Biochemist: The target is the UPF0301 protein Spirs_3119 from Sediminispirochaeta, possibly just one domain, and the binder is a nanobody. Both are numbered sequentially.

Target: MDAFTLYGEPTPPLEEELPAFLTGHLLVAESSMTDPNFSQTAVFLLNHDKDGAMGLVINRPSTTVLGDAVEELGETPWREELIFVGGPVQQYFVFVLHTGLPGGKKSPAAIEATPGVIFEPDFSVVKPALNREGTINLKARFLVGYAGWAPGQLEVELARKDWIVIPGSPELVFSDTPFSVWRSALRKKGGIYWIAAETGFKPSIN

Starting nanobody: QVQLQESGGGLVQPGGSLRLSCAASGTTYDLGEMGWYRQAPGKERELVASIPEGTPDYYAESVEGRFTISRDNVKNTLYLQMNSLKPEDTAMYYCRDRIRQSWGQGTQVTVSS

This is the structural model for those sequences.
């Protein structure tokens, strides 16, 4: 049956239609989330399996620029890119999300959890591309820290409805307006959550 | 690329102890999110213990209180101290860097009954 046939309005997807594991999805914090590490965040899941999950908060830029955070970066416009806070764990490493290196190169450690979003855990693999001319079409985010879940932990949080789940996308991950990513993710989910994204009001859902 | 090599496995009687080591090479920076996994014959590989920074954050229920994960950031080495070993602990043991998606080749632990 077509989702539009009865009332002319889109029907939100049923929750039971989600895959068992959510690699490549965004976890969008419910408006009731009070943990300061995750309130109003969108977390891009790099992996999720029976042994836990790992993800990056994609909508929390810091005031630190890449050129101050890494050594031996040449004269490049990339120096002025903001470092994002990807989560509370291991904030000493600079991780990279990107749309593809020149020439289509990938490191063996790269993860493409959803099409068009590639994770590189080692900044040094990406650094030569940032020093090249010809990176006009490259989009990248530079992050410190990540979010982690022990086995079963994310599943408990999902059962408690701490997170809204939507597919991840390059549009959301590489948004030019990271402060509005939470609103944009709710718009893609549709329905009453779209109203909250447009107005900033928490819907009366209980 | 990070290369991981386990050592310290072997044959031990029930109630015995072993200390596994995992040495990392091929990088000059600190270990990532490290964990010990095991795979018994005919079973799926399972996470045994995890240490994302300097403090353990996970132990499987079957090993809690008997196994201790630790890391030495100076030596870039991960450890698993296994005490009070039981026949059901018999498995191939692997270390993993989850951030870098790297696995070691494994070391066999056999607890005879």
């Amino acid at each position: 049956m077509d989702a539009f046939t009865l009332y002319g309005e889109p029907t939100p997807p049923l929750e039971e239609e989600l895959p068992a594991f959510l690699t490549g999805h965004l976890l969008v914090a419910e408006s009731s989330m009070t943990d300061p590490n995750f309130s109003q965040t969108a977390v891009f899941l790099l992996n999720h399996d029976k042994d836990g999950a790992m993800g990056l908060v994609i909508n929390r830029p810091s005031t630190t620029v890449l050129g101050d955070a890494v050594e031996e970066l040449g004269e490049t416009p990339w120096r002025e890119e903001l470092i994002f806070v990807g989560g509370p764990v291991q904030q000493y490493f600079v991780f990279v999300l990107h749309t593809g290196l020149p020439g289509g190169k990938k490191s063996p450690a790269a993860i493409e959890a959803t099409p068009g979003v590639i994770f590189e855990p080692d900044f040094s693999v990406v650094k030569p591309a940032l020093n090249r001319e010809g990176t006009i079409n490259l989009k990248a985010r530079f992050l410190v820290g990540y979010a982690g879940w022990a086995p079963g932990q994310l599943e408990v949080e999902l059962a408690r409805k701490d997170w809204i789940v939507i597919p991840g996308s390059p549009e959301l991950v590489f948004s030019d307006t990271p402060f509005s990513v939470w609103r944009s993710a709710l718009r893609k989910k549709g329905g009453i959550y779209w109203i909250a994204a447009e107005t900033g009001f928490k819907p009366s859902i209980n | 690329q990070v290369q991981l090599q386990e050592s310290g496995g072997g044959l031990v009687q029930p109630g015995g102890s072993l200390r596994l080591s995992c040495a990392a090479s091929g990088t000059t920076y600190d270990l990532g999110e490290m964990g010990w996994y095991r795979q018994a014959p005919g079973k799926e590989r399972e996470l045994v213990a995890s240490i994302p920074e300097g403090t353990p954050d996970y132990y499987a229920e079957s090993v809690e209180g008997r196994f201790t994960i630790s890391r030495d950031n100076v030596k870039n080495t991960l450890y698993l101290q296994m005490n009070s070993l039981k026949p059901e602990d018999t498995a191939m043991y692997y270390c993993r860097d989850r951030i870098r998606q790297s696995w070691g080749q494994g070391t066999q632990v056999t607890v005879s009954s």

How does it sit?

Structural biologist: The structures and binding outcomes here are all computational estimates, and none has been measured. The nanobody's CDR1 lies against target F93 and Y146, and CDR2 against V89, Q90, A150 and P151. CDR3 reaches the target's N47 to G52 stretch, plus F95, Y146 and I111. Framework Y37 and L47 rest on target D51.

Biochemist: Does G32L+E53W outperform the starting design?

Structural biologist: No, it is predicted to do far worse, with no reliable binding pose. Originally, binder G32 hydrogen-bonds through its backbone to target Q90, while binder E53 lies against V89 and Q90 and bonds to the Q90 backbone. Either bulky replacement could crowd this close approach.

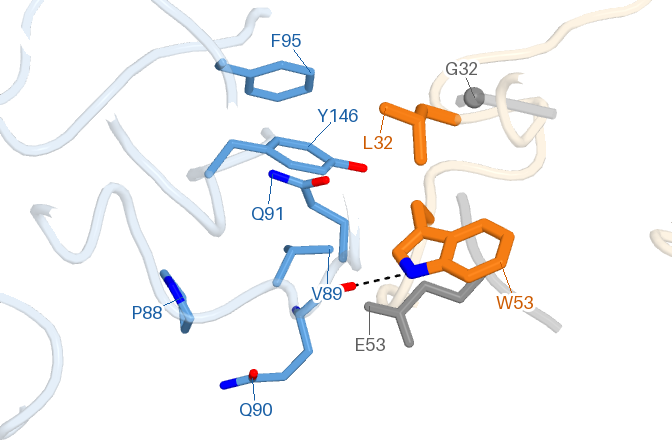
G32L+E53W near target V89, Q90 and Y146, with old side chains gray, new ones orange and target residues blue. Only one of the repeated predictions is pictured each time, with dashes for its possible hydrogen bonds; the text goes by what most predictions agree on, which may be fewer bonds.

Biochemist: After L31S+R98S, does binding go down or up?

Structural biologist: Predicted binding drops sharply, and the pose becomes uncertain. Binder L31 only grazes target Q90 and F93, but R98 forms a salt bridge with target D49 and hydrogen-bonds to N47 and the backbone of D51 and G52. Serine lacks that reach and charge, making R98S the likelier cause.

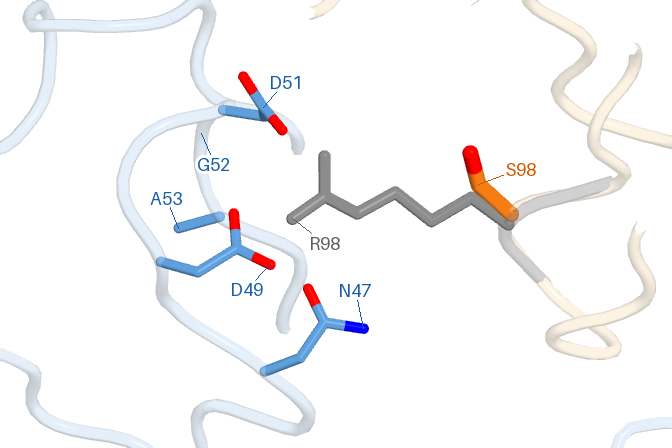
R98S overlaid on the earlier pose, near target N47, D49 and D51.

Biochemist: Does Y29D+R98Y gain or lose affinity?

Structural biologist: It is expected to lose a great deal, with no dependable placement. Binder Y29 rests on target F93 and hydrogen-bonds to D122, which aspartate might repel. Tyrosine at binder 98 cannot form the salt bridge to target D49.

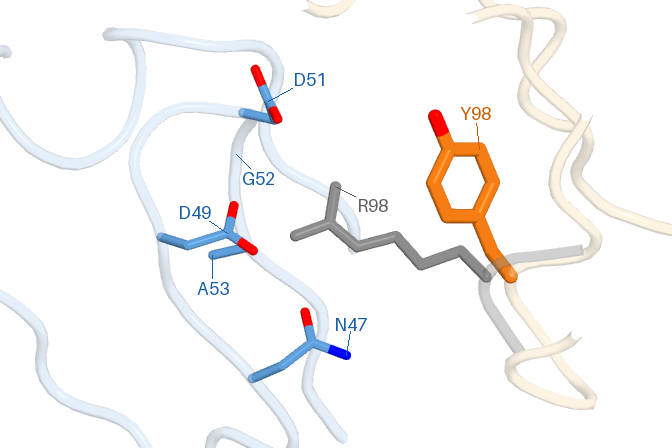
R98Y overlaid on the earlier pose, near target D49, D51 and G52.

Biochemist: Is the binder improved by E53N+Y58L?

Structural biologist: It appears not; modelled binding is much worse and no pose is convincing. Asparagine may be too short for binder E53's bond to the target Q90 backbone, and leucine lacks the flat ring that Y58 lays on target A150 and P151.

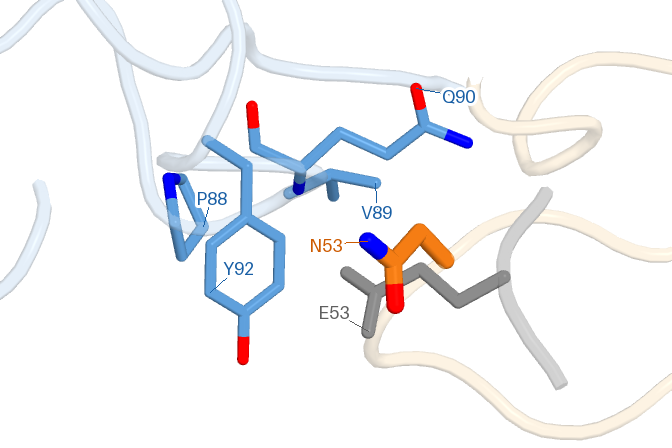
E53N overlaid on the earlier pose, near target V89 and Q90.

Biochemist: What is the outcome of Y29A+R98L+I99V?

Structural biologist: A large predicted reduction, without a settled pose. The binder gives up the ring against target F93, the charge facing D49, and some of the I99 side chain that meets F95 and Y146. Their effects cannot be separated.

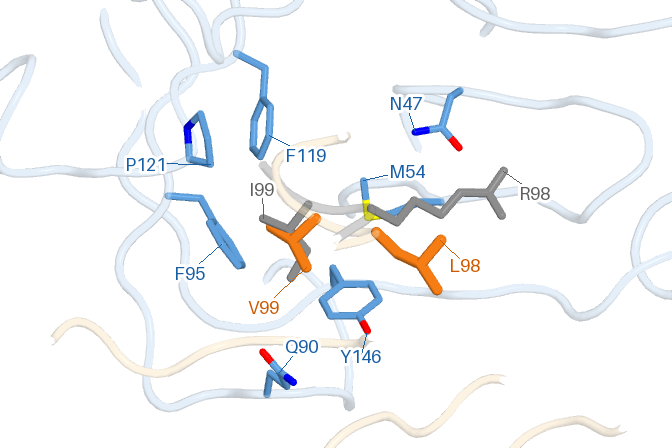
R98L+I99V overlaid on the earlier pose, near target N47, F95 and Y146.

Biochemist: Does Y58R+R98T beat the current lead?

Structural biologist: No, it is predicted to fall far behind the starting design and has no clear placement. Arginine seems a poor substitute for a ring on the target's nonpolar A150 and P151, and threonine probably cannot reach target D49.

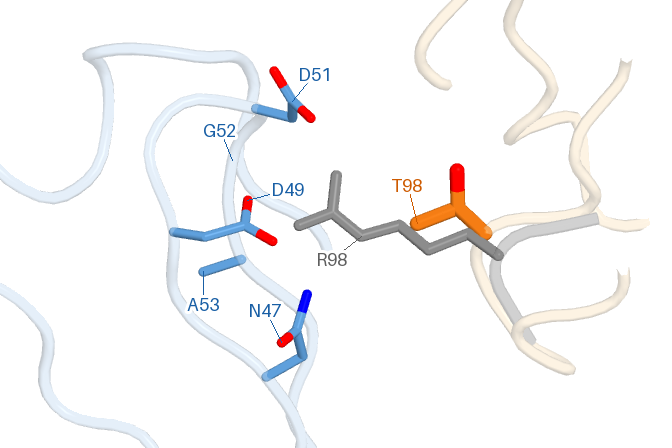
R98T near target N47, D49 and D51.

Biochemist: With L31D+R98K, which way does binding move?

Structural biologist: Steeply down in the prediction, leaving the pose unresolved. Lysine keeps the charge but lacks arginine's forked guanidinium group, which may be needed to bridge the target's N47 to G52 stretch. Aspartate at binder 31, beside target F93, could also be responsible.

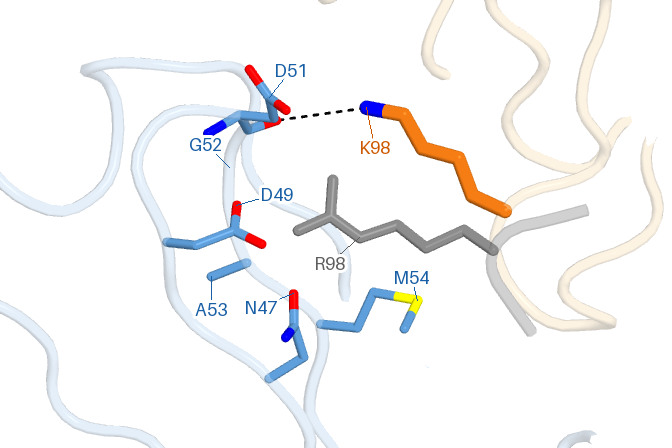
R98K near target N47, D49, D51 and G52.

Biochemist: Is affinity gained or lost with L31F+P52M?

Structural biologist: A gain is predicted, so this becomes the current lead. Binder M52 trades proline's backbone bond to target Q90 for packing against V89 and G148, while F31 just brushes Q90. Nearby, binder D30 replaces G32 in bonding through its backbone to Q90, E33 swaps its earlier Y146 contacts for a backbone hydrogen bond, and D57 meets target A150. Methionine's flexible, nonpolar reach plausibly helps, though neither change appears alone.

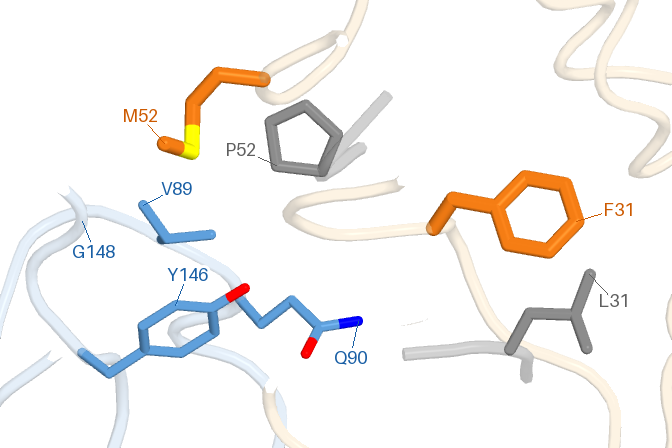
L31F+P52M near target V89, Q90, Y146 and G148.

Biochemist: Does R98K+R100T improve on that?

Structural biologist: Apparently not; computed binding is far weaker, with no trustworthy pose. In the lead, binder R98 also lies against target G52 and M54, while R100 bonds to target Q90 and rests on P121, a long reach for threonine. Lysine again accompanies a loss, suggesting that charge alone is insufficient.

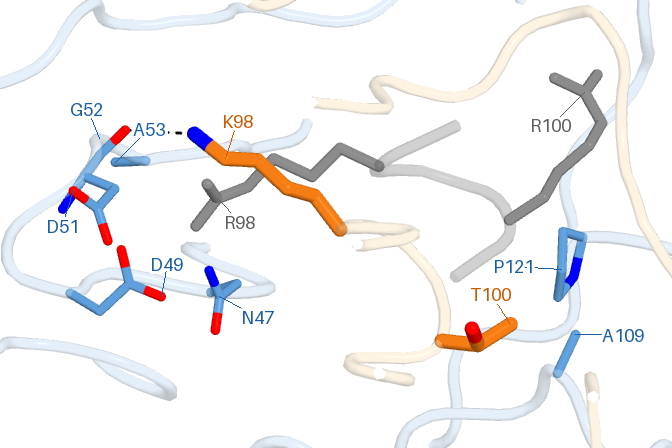
R98K+R100T near target D49, D51, A109 and P121.

Biochemist: What comes of Y29L+E53Y?

Structural biologist: A large reduction in predicted binding, and an uncertain pose. Leucine removes the binder's aromatic partner for target F93. Tyrosine may not reproduce binder E53's fit against target V89 and the Q90 backbone.

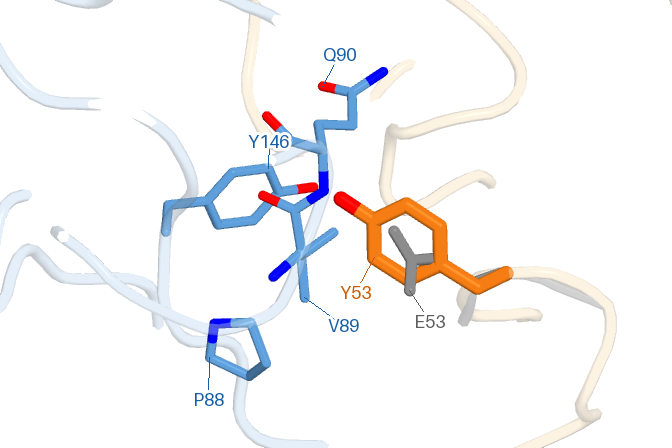
E53Y overlaid on the earlier pose, near target V89, Q90 and Y146.

Biochemist: Does R98E+I99F outperform the current lead?

Structural biologist: No, it is expected to do far worse and finds no reliable placement. Glutamate brings negative charge toward target D49 and D51. Binder I99 nestles among target M54, F95, F119 and Y146, where a rigid ring may not fit.

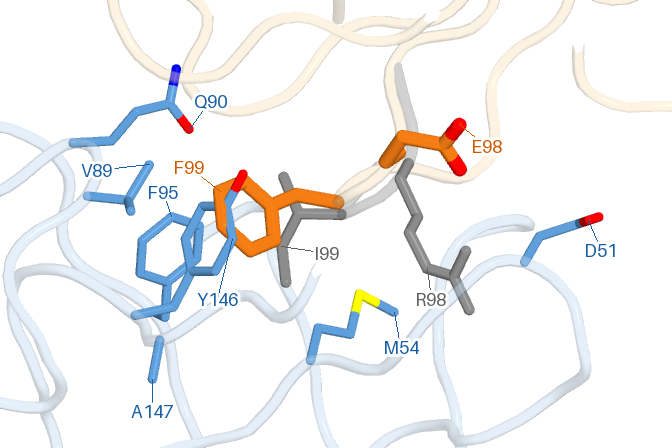
R98E+I99F overlaid on the earlier pose, near target D51, M54, F95 and Y146.

Biochemist: After D30W+R100F, does binding fall or rise?

Structural biologist: It falls a long way in the model, with no settled pose. Binder D30 bonds to target Q90 through its backbone, which tryptophan's bulk might displace. Phenylalanine could cover target P121, but its ring cannot replace binder R100's hydrogen bond to Q90.

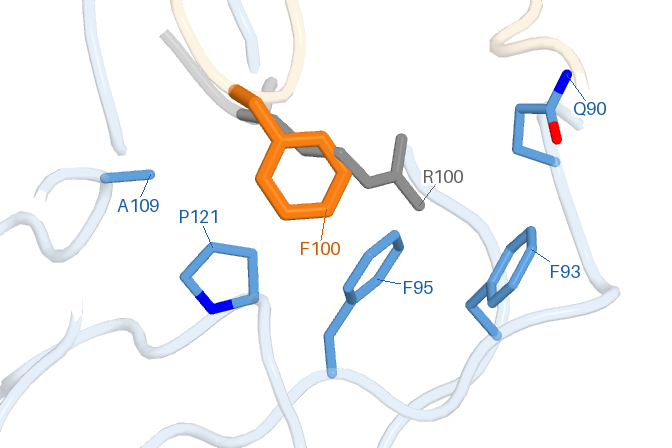
R100F near target Q90, A109 and P121.

Biochemist: Does D30N+G32A+R100Q gain or lose affinity?

Structural biologist: It is predicted to lose heavily, and its placement is unclear. Binder G32 only skims target V89, Q90 and Y146, and asparagine and glutamine can still hydrogen-bond, so the contacts do not readily explain this. Glycine's backbone freedom or arginine's reach to target P121 may matter.

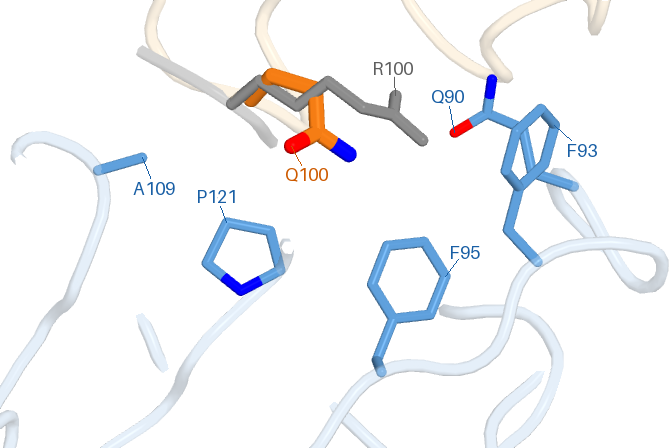
R100Q overlaid on the earlier pose, near target Q90, A109 and P121.

Biochemist: Is the binder improved by T28N+E33R+G54N?

Structural biologist: It appears so; predicted binding improves, and all three changes join the lead. Where binder E33 had a backbone bond to target Y146, R33 lies against that ring and hydrogen-bonds to the backbone of target A53 and W149. Binder N28 now grazes target F93, and position 54 still makes no lasting contact. Elsewhere, binder Y58 gains packing on target A150 as D57 loses it, and R100 meets A109, while the binder's D30 and R98 lose their bonds to target Q90 and N47, respectively. Arginine's long hydrogen-bond donor is the likeliest contributor, though it is not isolated.

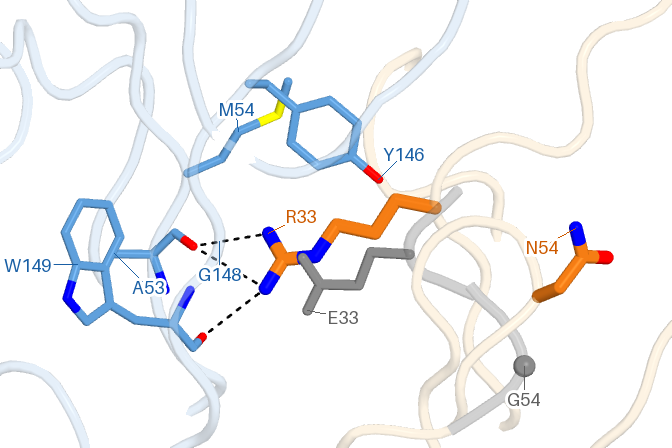
E33R+G54N near target A53, Y146 and W149.

Biochemist: What is the binding outcome of D30V+Y58W?

Structural biologist: A predicted improvement, and both changes carry forward. The partners stay the same: binder 30 rests on target F93, and binder 58 on A150 and P151. Valine may suit that aromatic neighbour better than charged aspartate, and tryptophan offers a broader face than tyrosine. Binder E53 also gains a hydrogen bond to target Y146.

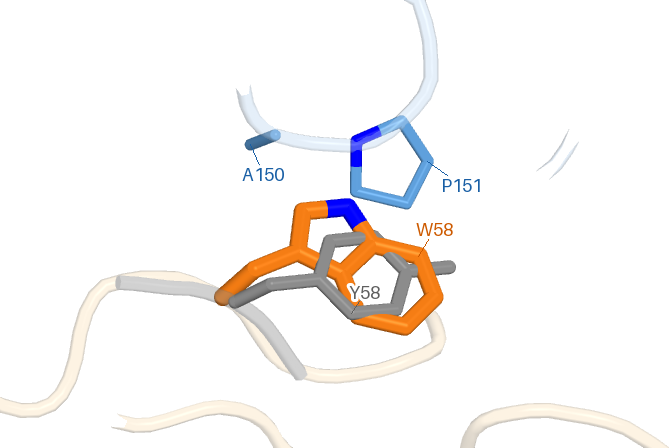
Y58W near target A150 and P151.

Biochemist: Does D57I+I99Y+Q101L outperform the current lead?

Structural biologist: No, it is predicted to be far worse, with no dependable pose. Binder D57 has only slight contact with target A150, and Q101 rests on target I111. Tyrosine may overfill binder I99's site among target M54, F95, F119 and Y146, but the other changes could contribute.

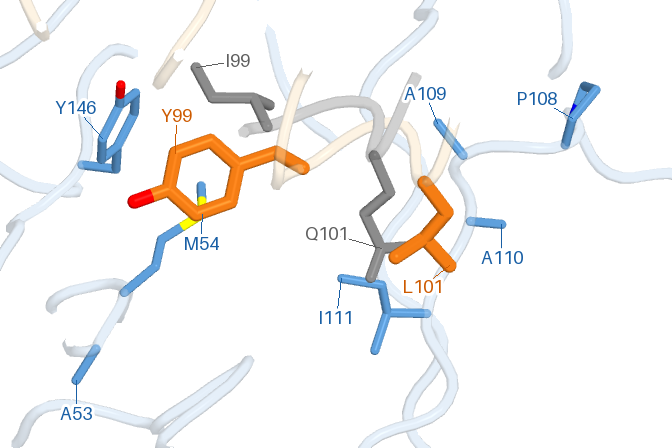
I99Y+Q101L near target M54, I111 and Y146.

Biochemist: Which design comes out best overall?

Structural biologist: The one carrying T28N+D30V+L31F+E33R+P52M+G54N+Y58W. It is predicted to bind far better than the start, with a confidently modelled interface.

Final nanobody: QVQLQESGGGLVQPGGSLRLSCAASGTNYVFGRMGWYRQAPGKERELVASIMENTPDWYAESVEGRFTISRDNVKNTLYLQMNSLKPEDTAMYYCRDRIRQSWGQGTQVTVSS

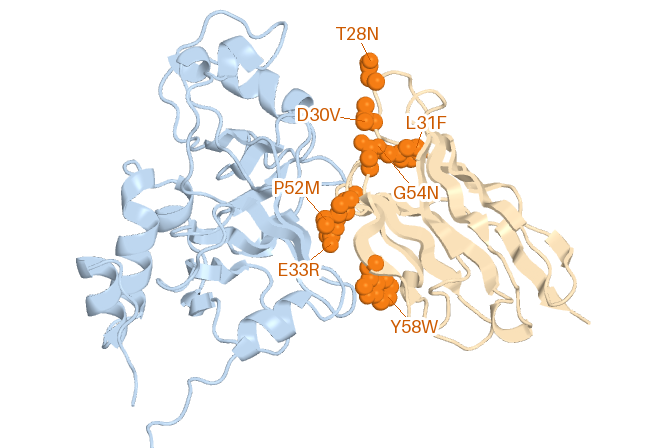
The final complex, with target pale blue, binder pale orange and side chains that differ from the start as orange spheres.

Biochemist: So what does this target want from a binder?

Structural biologist: The predictions favor compact, nonpolar V30 against target F93, flexible M52 on target V89 and G148, and broad, aromatic W58 over target A150 and P151. They favor long R33 to reach the target's A53 and W149 backbone, and E53 to meet target V89 and Y146.

In CDR3, they favor keeping branched I99 in the target's M54, F95, F119 and Y146 cluster, R100 along A109 and P121, and Q101 on I111. Every variant replacing binder R98 fares badly, even with lysine, although its clear contact in the final model is just to the target D51 backbone.

Since changes always come in groups, these preferences are inferences. The predictions argue against replacing binder Y29, R98 or R100, adding a side chain at 32, putting rings at 53 or 99, or removing the ring at 58.